Scientist: The target is a putative RNA-directed DNA polymerase from the 50 kb inversion clade, a group of legumes. Enzymes of this kind copy RNA into DNA, and the stretch used here may be a single domain.
Target sequence: MSKFDIEKFDGKISFSIWRVQMRVVLIQSRLKKVLDGKSKKPTSMTDDQWDELDEKTLSSIQLCLSNEVLLEVANKETVAALWLKLETLYMT
The binder is an antibody Fv, with one heavy and one light variable domain, numbered sequentially along each chain.
Starting heavy and light chains: VH: QVQLQQSGAELMKPGASVKISCKSTGYSFLNYNTEWIKQRPGHGLEWIGEIQLLFGIINYNEKFKGKATFTADTSSNTAYMQLSSLTFEDSAVYYCARSEILNDVLTILYWGQGTSVTVSS VL: DIVMTQSPSSLSASLGGRVTITCKASQDVDDELGWYQHRPGKGPRLLIHYTSTLLPGIPSRFSGGGSGRDYSFNISNLEPEDIATYYCLQGYDGYTFGGGTKLEIK

Co-folded model of the target and the binder:
């Protein structure tokens, strides 16, 4: 879960294609709920468990970004916030 | 047409291990999860876990951690489940199934024919 | 784990009739619920995904609905080929099957 074999998004390749590929890997890893945010936390999961999952997923997504793109989103502390920022910056 | 072909029935003794195969034939696009499901006589279906063939992403049902181990061979489009330390409660029909993303939701679309495992002394 | 409670465990109905099967989840599953048909001698088959969306080629006499924790599945105008066991499946947090409903036609 700490990394995915996917081309890094560098702001030059198609964001829409990269986004689809990244979403596929996250959905297949059962991490779609993390993209949607904390309102999707299962009731059986504690807040600490959610935060650990979110932090690990966040790190994994960041490893799929070039340094230039990462600087634009480095201050985001959740997957949902980072994902929204990427969409805001790169989805036309 | 996607088809899932499972290995044949197994008669096993308590304490042994067994390995079940699941070969996907037809369209060879590897962007899917292979699901494993247990059906004991007189019980419902129970999800064991899944493996994504291309990236090796594995998710276990916590109940089956230590019991089931998933592997895959991408060159032959074959997934495997090994069951260890067999007991009488492991006697069941085991299905593999293929799940794909449909409308942003992971969905089981295709099923194998099932593999019967019987554990007896 | 999310528990799925499916009702009834068995039922019998007449040709041309209508049946309803329900599943109740132990928590909200955000409509991530499918319905499967398991005929004797065949592997299970997906009929409905995401609560109410029929797969291509599935007759419109099959339908699904519900939300939150409460979901239903209906077959109208029953035909002999509908003799099977039916299962719901939640996909929100792992997979959990309902206990199944064995349908017979009298």
């Amino acid at each position: 879960m700490s990394k995915f074999d996917i081309e890094k998004f560098d702001g030059k390749i198609s964001f829409s294609i990269w986004r689809v590929q990244m979403r596929v890997v996250l959905i297949q890893s059962r991490l779609k709920k993390v993209l949607d945010g904390k309102s999707k936390k299962p009731t059986s999961m504690t807040d600490d468990q959610w935060d650990e999952l979110d932090e690990k997923t966040l790190s994994s997504i960041q490893l799929c970004l070039s340094n230039e793109v990462l600087l634009e989103v480095a201050n985001k502390e959740t997957v949902a916030a980072l994902w929204l920022k990427l969409e805001t910056l790169y989805m036309t | 047409q996607v088809q899932l072909q499972q290995s044949g029935a197994e008669l096993m003794k308590p304490g042994a291990s067994v390995k079940i195969s699941c070969k996907s034939t037809g369209y060879s696009f590897l962007n899917y999860n292979t699901e494993w499901i247990k059906q004991r006589p007189g019980h419902g279906l129970e999800w064991i876990g899944e493996i994504q063939l291309l990236f090796g992403i594995i998710n276990y049902n916590e109940k089956f951690k230590g019991k089931a181990t998933f592997t895959a061979d991408t060159s032959s489009n074959t997934a495997y489940m090994q069951l260890s330390s067999l007991t009488f409660e492991d006697s069941a029909v085991y299905y593999c199934a293929r799940s794909e993303i449909l409308n942003d939701v992971l969905t089981i679309l295709y099923w194998g024919q099932g593999t019967s495992v019987t554990v007896s002394s | 784990d999310i528990v799925m409670t499916q009702s009834p465990s068995s039922l019998s109905a007449s040709l041309g009739g209508r049946v309803t099967i329900t599943c109740k989840a132990s928590q909200d599953v955000d409509d991530e619920l499918g319905w499967y048909q398991h005929r004797p001698g065949k592997g299970p088959r997906l009929l409905i995904h995401y609560t109410s969306t029929l797969l291509p080629g599935i007759p419109s006499r099959f339908s699904g609905g519900g939300s939150g924790r409460d979901y239903s599945f209906n077959i109208s105008n029953l035909e002999p080929e509908d003799i099977a066991t039916y299962y719901c499946l939640q996909g929100y947090d792992g997979y959990t099957f309902g206990g199944g409903t064995k349908l017979e036609i009298k």
What does the site look like?

Colleague: It is mostly helix, running from Arg23 to about Asp36, with a loop from Lys40 to Ser44 beside it and the strand end around Lys3 and Phe4 nearby. It is strongly basic: Arg23, Arg30, Lys32, Lys33, Lys40 and Lys41 all belong to it. Between the charges lie greasy patches, chiefly Val24, Val25 and Ile27. The starting antibody answers with acids: heavy Glu50 pairs with Arg30, heavy Asp104 with Arg23, and light Asp30 with Lys40. Everything we discuss, structures and effects on binding alike, is computed; nothing has been measured.

Scientist: The first round is the heavy substitution N59H, in CDR-H2. What does the asparagine do beforehand?

Colleague: Its side chain hydrogen-bonds to the backbone of the target's Gln28. With histidine there, the design ranks level with the starting antibody, which stays the running best. His59 bonds to the backbone of Ser29 instead and also rests against Ser29 and Arg30. One polar contact seems to replace another, which may be why little changes.

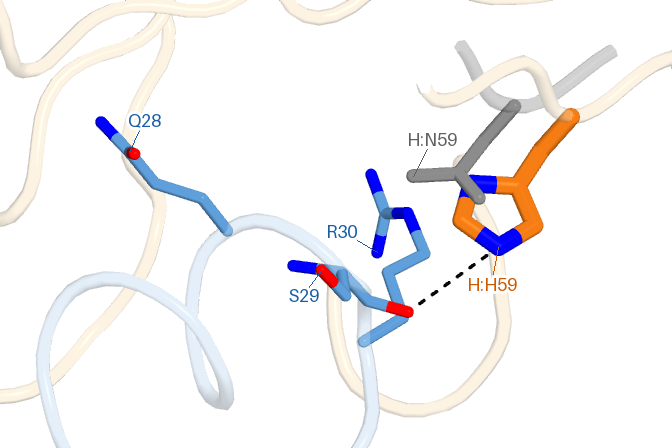
Heavy N59H in close-up, with the old side chain in gray, the new one in orange and target residues Gln28, Ser29 and Arg30 in blue. These views use one predicted model apiece and draw its polar contacts as dashes; the description keeps to bonds found in a majority of the models.

Scientist: Next, heavy L106V, in CDR-H3. The leucine makes only light contact with Ile27, Gln28 and Arg30 on the target. Does a smaller greasy residue serve as well?

Colleague: The variant ranks far worse, so the starting antibody is kept. The model no longer places the antibody on the site with any confidence, so there are no new contacts to read. Valine is shorter, and lost reach is a plausible cause, but the modest contacts of Leu106 don't explain so large a drop.

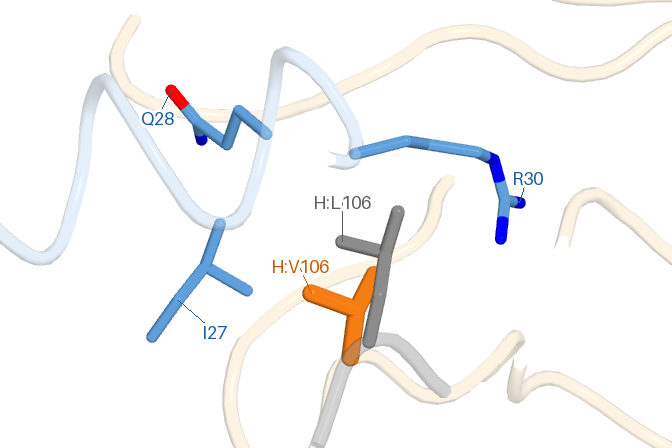
Heavy L106V, with the variant laid onto the earlier design's pose, near target residues Ile27, Gln28 and Arg30.

Scientist: The same position again, from the same running best: heavy L106P. Proline is also nonpolar, but rigid.

Colleague: The leucine's light contacts are the ones just described. Predicted affinity decreases sharply, and the running best is unchanged. Again the model finds no dependable placement. Proline restricts the backbone, which might disturb the CDR-H3 loop, though that is an inference.

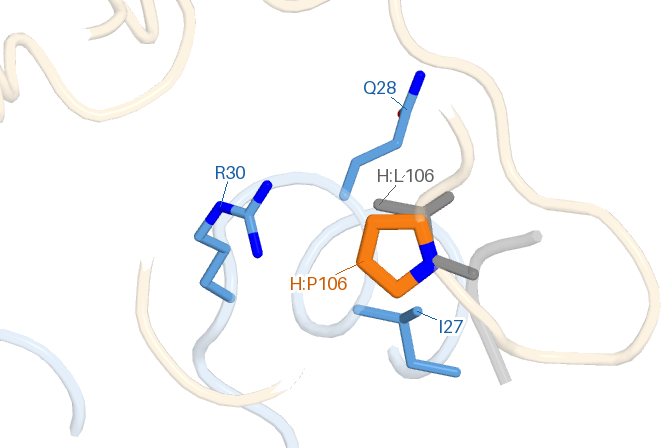
Heavy L106P in close-up, with target residues Ile27, Gln28 and Arg30.

Scientist: Then heavy F55K, in CDR-H2. This phenylalanine sits against Val25, so a greasy contact gives way to a positive charge.

Colleague: The two designs rank about the same, and the starting antibody remains the running best. Lys55 forms a salt bridge with the target's Asp5, one of the few acids nearby. The new charge pair probably makes up for the lost greasy contact.

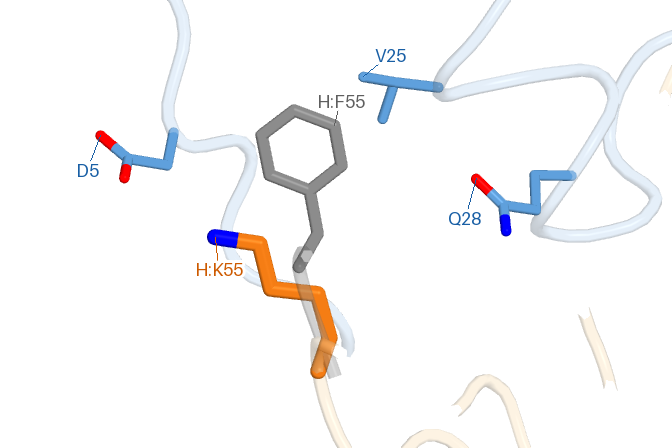
Heavy F55K in close-up, with target residues Asp5, Val25 and Gln28.

Scientist: Now the light chain: Y92W, in CDR-L3. What does the tyrosine contribute?

Colleague: Its side chain hydrogen-bonds to the backbone of Lys40. The tryptophan variant ranks better than the starting antibody and becomes the running best. Trp92 lies against Lys33, Lys40 and Pro42, and its own backbone bonds to Lys33. The larger aromatic surface likely suits this mix of proline and long lysine chains.

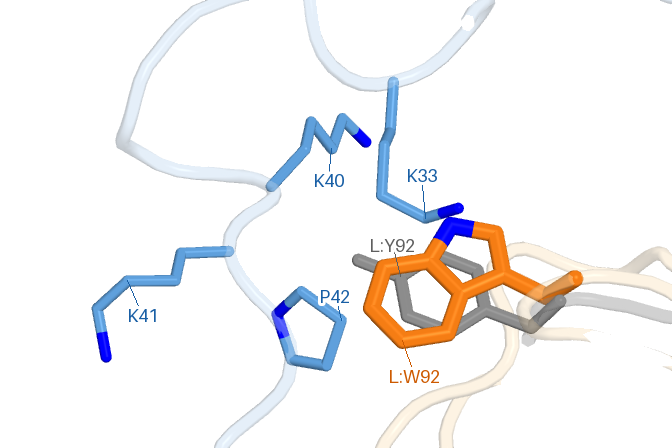
Light Y92W in close-up, with target residues Lys33, Lys40, Lys41 and Pro42.

Scientist: With Trp92 in place, the next round is light Y95K, also in CDR-L3. The tyrosine stacks up against Arg30.

Colleague: That one ranks far lower than the running best, which stands. The model gives no trustworthy position for the variant, so its contacts can't be compared. A likely factor is charge: lysine would bring a second positive group towards Arg30 and remove the aromatic ring.

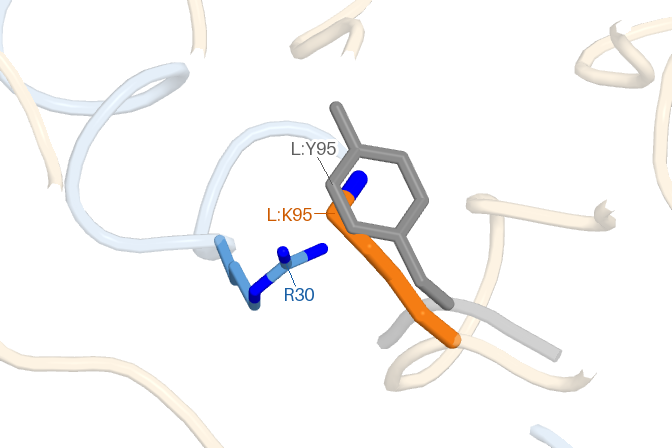
Light Y95K in close-up, with target residue Arg30.

Scientist: Light Q27K, in CDR-L1, follows. The glutamine hydrogen-bonds to Thr43, through both its side chain and its backbone, and sits against it.

Colleague: Predicted affinity decreases, so Gln27 stays. Lys27 still touches Thr43 and reaches Ser44, but the hydrogen bonds are gone. Elsewhere, light Glu32 loses its salt bridge with Lys32. An extra positive charge probably fits poorly beside such a basic surface.

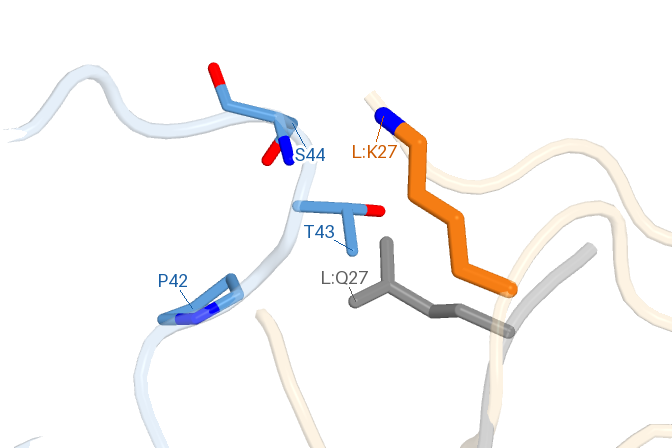
Light Q27K in close-up, with target residues Pro42, Thr43 and Ser44.

Scientist: Back to CDR-H3, with heavy I101V. The isoleucine nestles among Val24, Ile27 and Gln28, and valine is slightly smaller.

Colleague: The valine variant ranks higher and is the new running best, now carrying Trp92 and Val101. Val101 touches the same three target residues. Around it, heavy Asp104 now also meets Ile27, and light Asp93 bonds to Ser44. The smaller side chain may let its neighbours settle closer, though the contacts at position 101 itself don't show why.

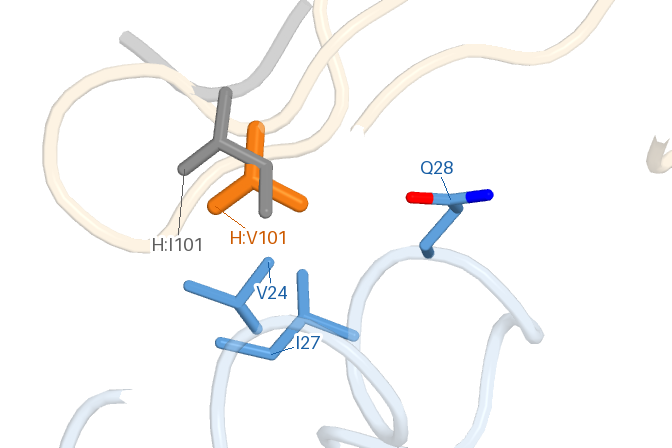
Heavy I101V in close-up, with target residues Val24, Ile27 and Gln28.

Scientist: The next round is heavy L54K, in CDR-H2. The leucine rests on the target's Phe4, and the substitution adds a positive charge to a site already full of them.

Colleague: Predicted affinity increases, and Lys54 joins the running best. Yet the lysine itself makes only faint contact with Lys3, Val25 and Gln28. Its neighbours gain more: heavy Gln52 now meets Ser29, and heavy Phe55 meets Gln28. The direct contacts don't explain the gain; perhaps a long polar chain is simply more at ease than leucine at an exposed edge.

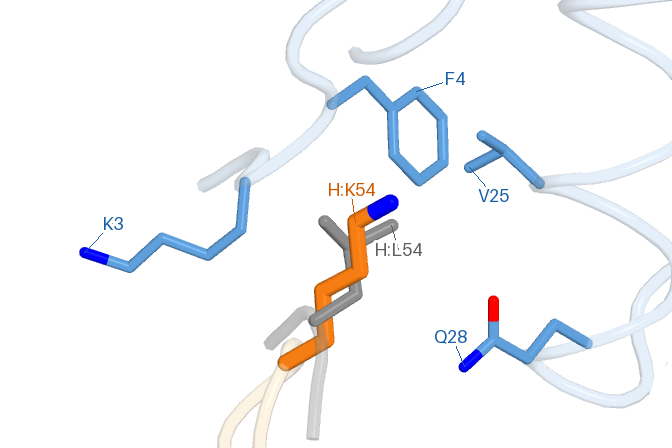
Heavy L54K in close-up, with target residues Lys3, Phe4, Val25 and Gln28.

Scientist: Position 55 returns as heavy F55Y. In the current design the phenylalanine touches Phe4, Val25, Gln28 and Ser29. Tyrosine keeps the ring and adds a hydroxyl.

Colleague: It ranks worse, and Phe55 is retained. Tyr55 holds on to Phe4 and Val25 but loses Gln28 and Ser29, and heavy Gln52 drops its contact with Ser29 too. The added hydroxyl finds no partner in the model, unlike the charge of Lys55 in the earlier round, which had Asp5.

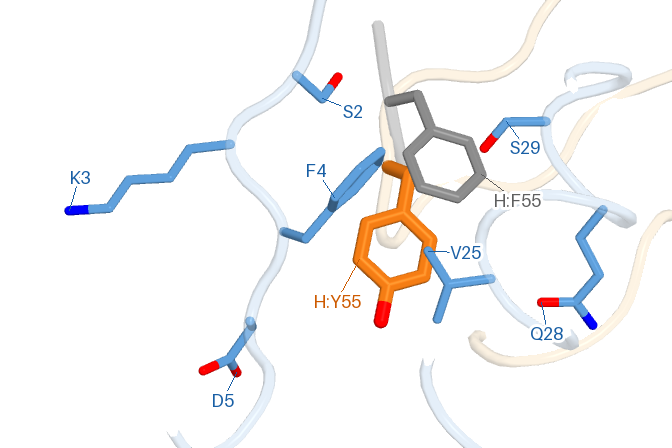
Heavy F55Y in close-up, with target residues Ser2, Lys3, Phe4, Asp5, Val25, Gln28 and Ser29.

Scientist: Light G94L, in CDR-L3, puts a greasy side chain where glycine has none. Glycine only grazes Arg30.

Colleague: The ranking hardly moves, so the running best keeps its glycine. Leu94 does lie against Arg30, but a greasy side chain next to a charged one probably adds little.

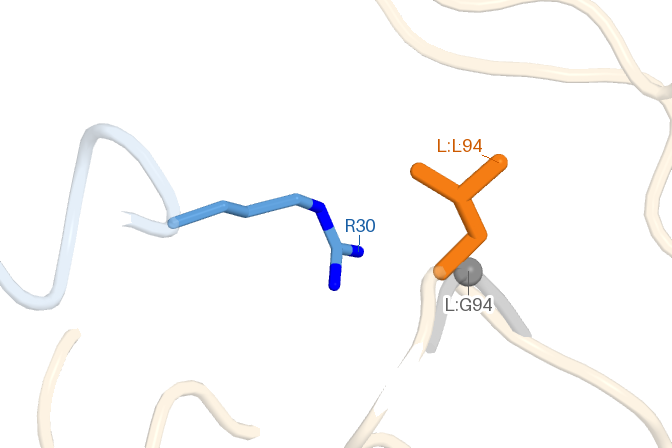
Light G94L in close-up, with target residue Arg30.

Scientist: Heavy V101F tests the other direction in size at position 101. The valine sits against Val24, Ile27 and Gln28.

Colleague: Here the variant ranks far worse, and Val101 stays. Phe101 touches the same three residues, but heavy Asp104 loses its contact with Ile27 and its backbone hydrogen bond to Lys32. The bulky ring likely crowds the loop, in keeping with valine ranking above isoleucine here.

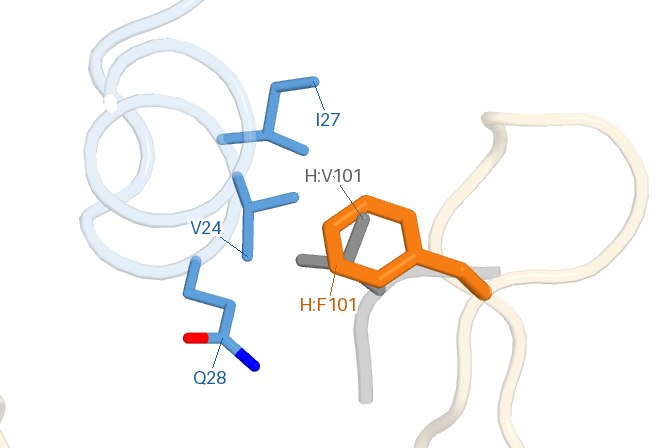
Heavy V101F in close-up, with target residues Val24, Ile27 and Gln28.

Scientist: Next is heavy N33R, in CDR-H1. The asparagine's side chain hydrogen-bonds to the backbone of Gln28.

Colleague: Arginine keeps that bond and adds contact with Gln28, but the design ranks lower, and the running best holds. The new side chain sits near the target's Arg30, and heavy Phe55 loses its contacts with Phe4 and Ser29. Repulsion between like charges is the likely cost.

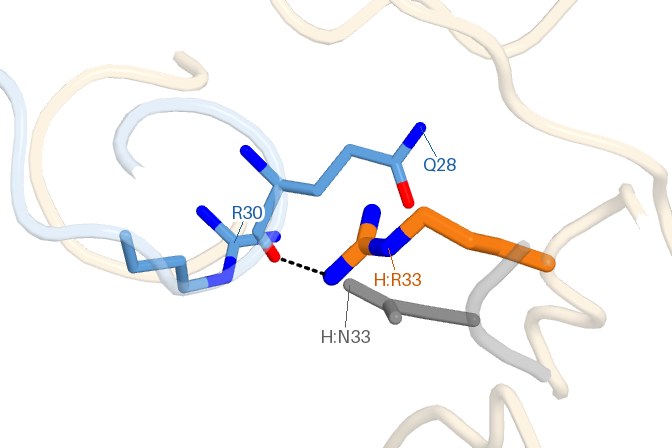
Heavy N33R in close-up, with target residues Gln28 and Arg30.

Scientist: Position 106 comes up once more, as heavy L106R. Its leucine now lies against Arg30.

Colleague: Predicted affinity decreases greatly, and Leu106 remains. Arg106 touches Gln28 and Arg30, so contact isn't lacking, but it places positive charge beside positive charge. On the light chain, Gln27 loses its contact with Thr43 and Asp93 its bond to Ser44.

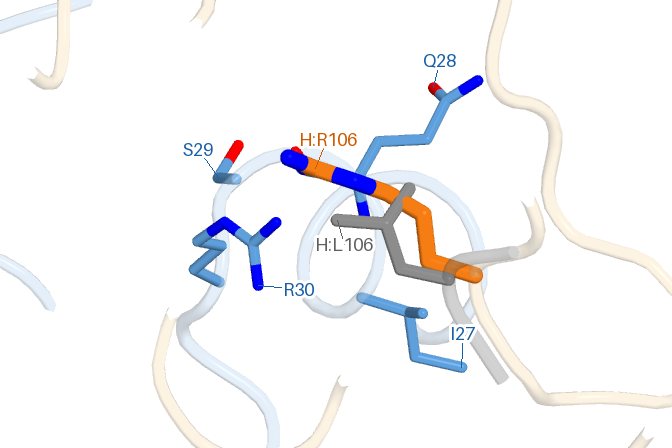
Heavy L106R in close-up, with target residues Ile27, Gln28, Ser29 and Arg30.

Scientist: And light D93N, in CDR-L3? The aspartate sits on Pro42 and hydrogen-bonds to Ser44. Asparagine is nearly the same shape without the charge.

Colleague: It ranks about level, so the running best is unchanged. Asn93 keeps Pro42 but loses the bond to Ser44. Neither that bond nor the negative charge seems to count for much in the prediction.

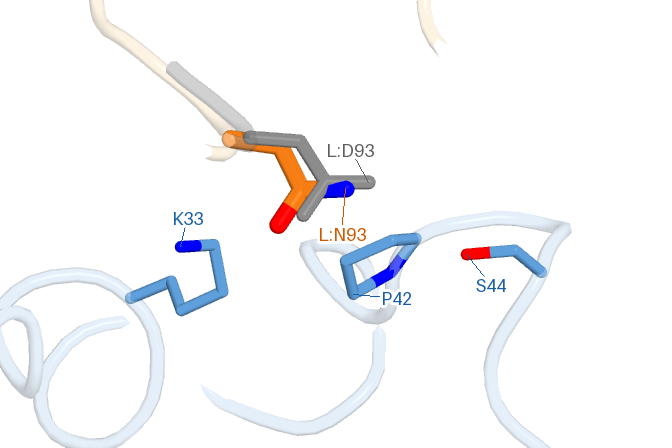
Light D93N in close-up, with target residues Lys33, Pro42 and Ser44.

Scientist: So which design stands at the end?

Colleague: The one carrying light Y92W, heavy I101V and heavy L54K. It ranks far better than the starting antibody, with a confidently modelled interface.
Final heavy and light chains: VH: QVQLQQSGAELMKPGASVKISCKSTGYSFLNYNTEWIKQRPGHGLEWIGEIQLKFGIINYNEKFKGKATFTADTSSNTAYMQLSSLTFEDSAVYYCARSEVLNDVLTILYWGQGTSVTVSS VL: DIVMTQSPSSLSASLGGRVTITCKASQDVDDELGWYQHRPGKGPRLLIHYTSTLLPGIPSRFSGGGSGRDYSFNISNLEPEDIATYYCLQGWDGYTFGGGTKLEIK

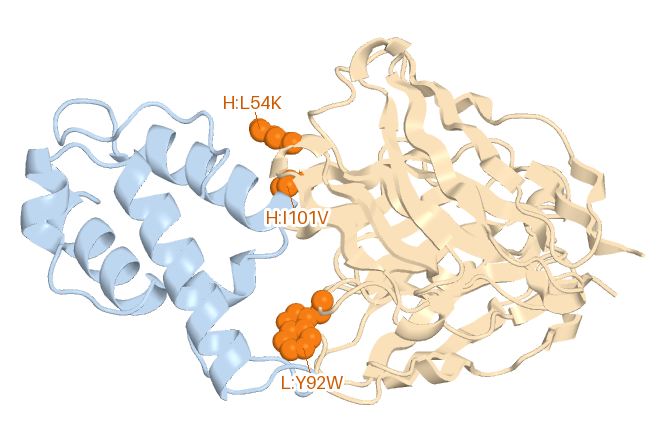
The whole final complex, with the target in pale blue, the binder in pale orange and the side chains that differ from the start as orange spheres.

Scientist: What does this target want from a binder, then?

Colleague: The predictions favor a broad aromatic at light 92, lying over Lys33, Lys40 and Pro42. At heavy 101 they favor a small branched greasy residue against Val24 and Ile27: valine ranks above isoleucine, and phenylalanine falls far behind. Heavy 106 needs its leucine, since valine, proline and arginine all rank far worse, even though its visible contacts are modest.

Scientist: And the polar and charged positions?

Colleague: Heavy Asn33 and light Gln27 do best as uncharged hydrogen-bonding residues, at least against the one positive replacement tried at each. Light Tyr95 should not become lysine. Heavy 55 accepts phenylalanine or, in the starting antibody, lysine, but tyrosine ranks lower. The acids at heavy 50 and 104 and light 30 and 32 pair with the target's basic residues in the final model. That makes sense chemically, though no round substitutes them, so their worth is untested.

Scientist: So the thing to avoid is positive charge?

Colleague: Near Arg30 and the Thr43 loop, yes, as far as the predictions go. It isn't a blanket rule: lysine at heavy 54 ranks better, and at heavy 55 it finds Asp5. What matters is which target residues the new charge would face.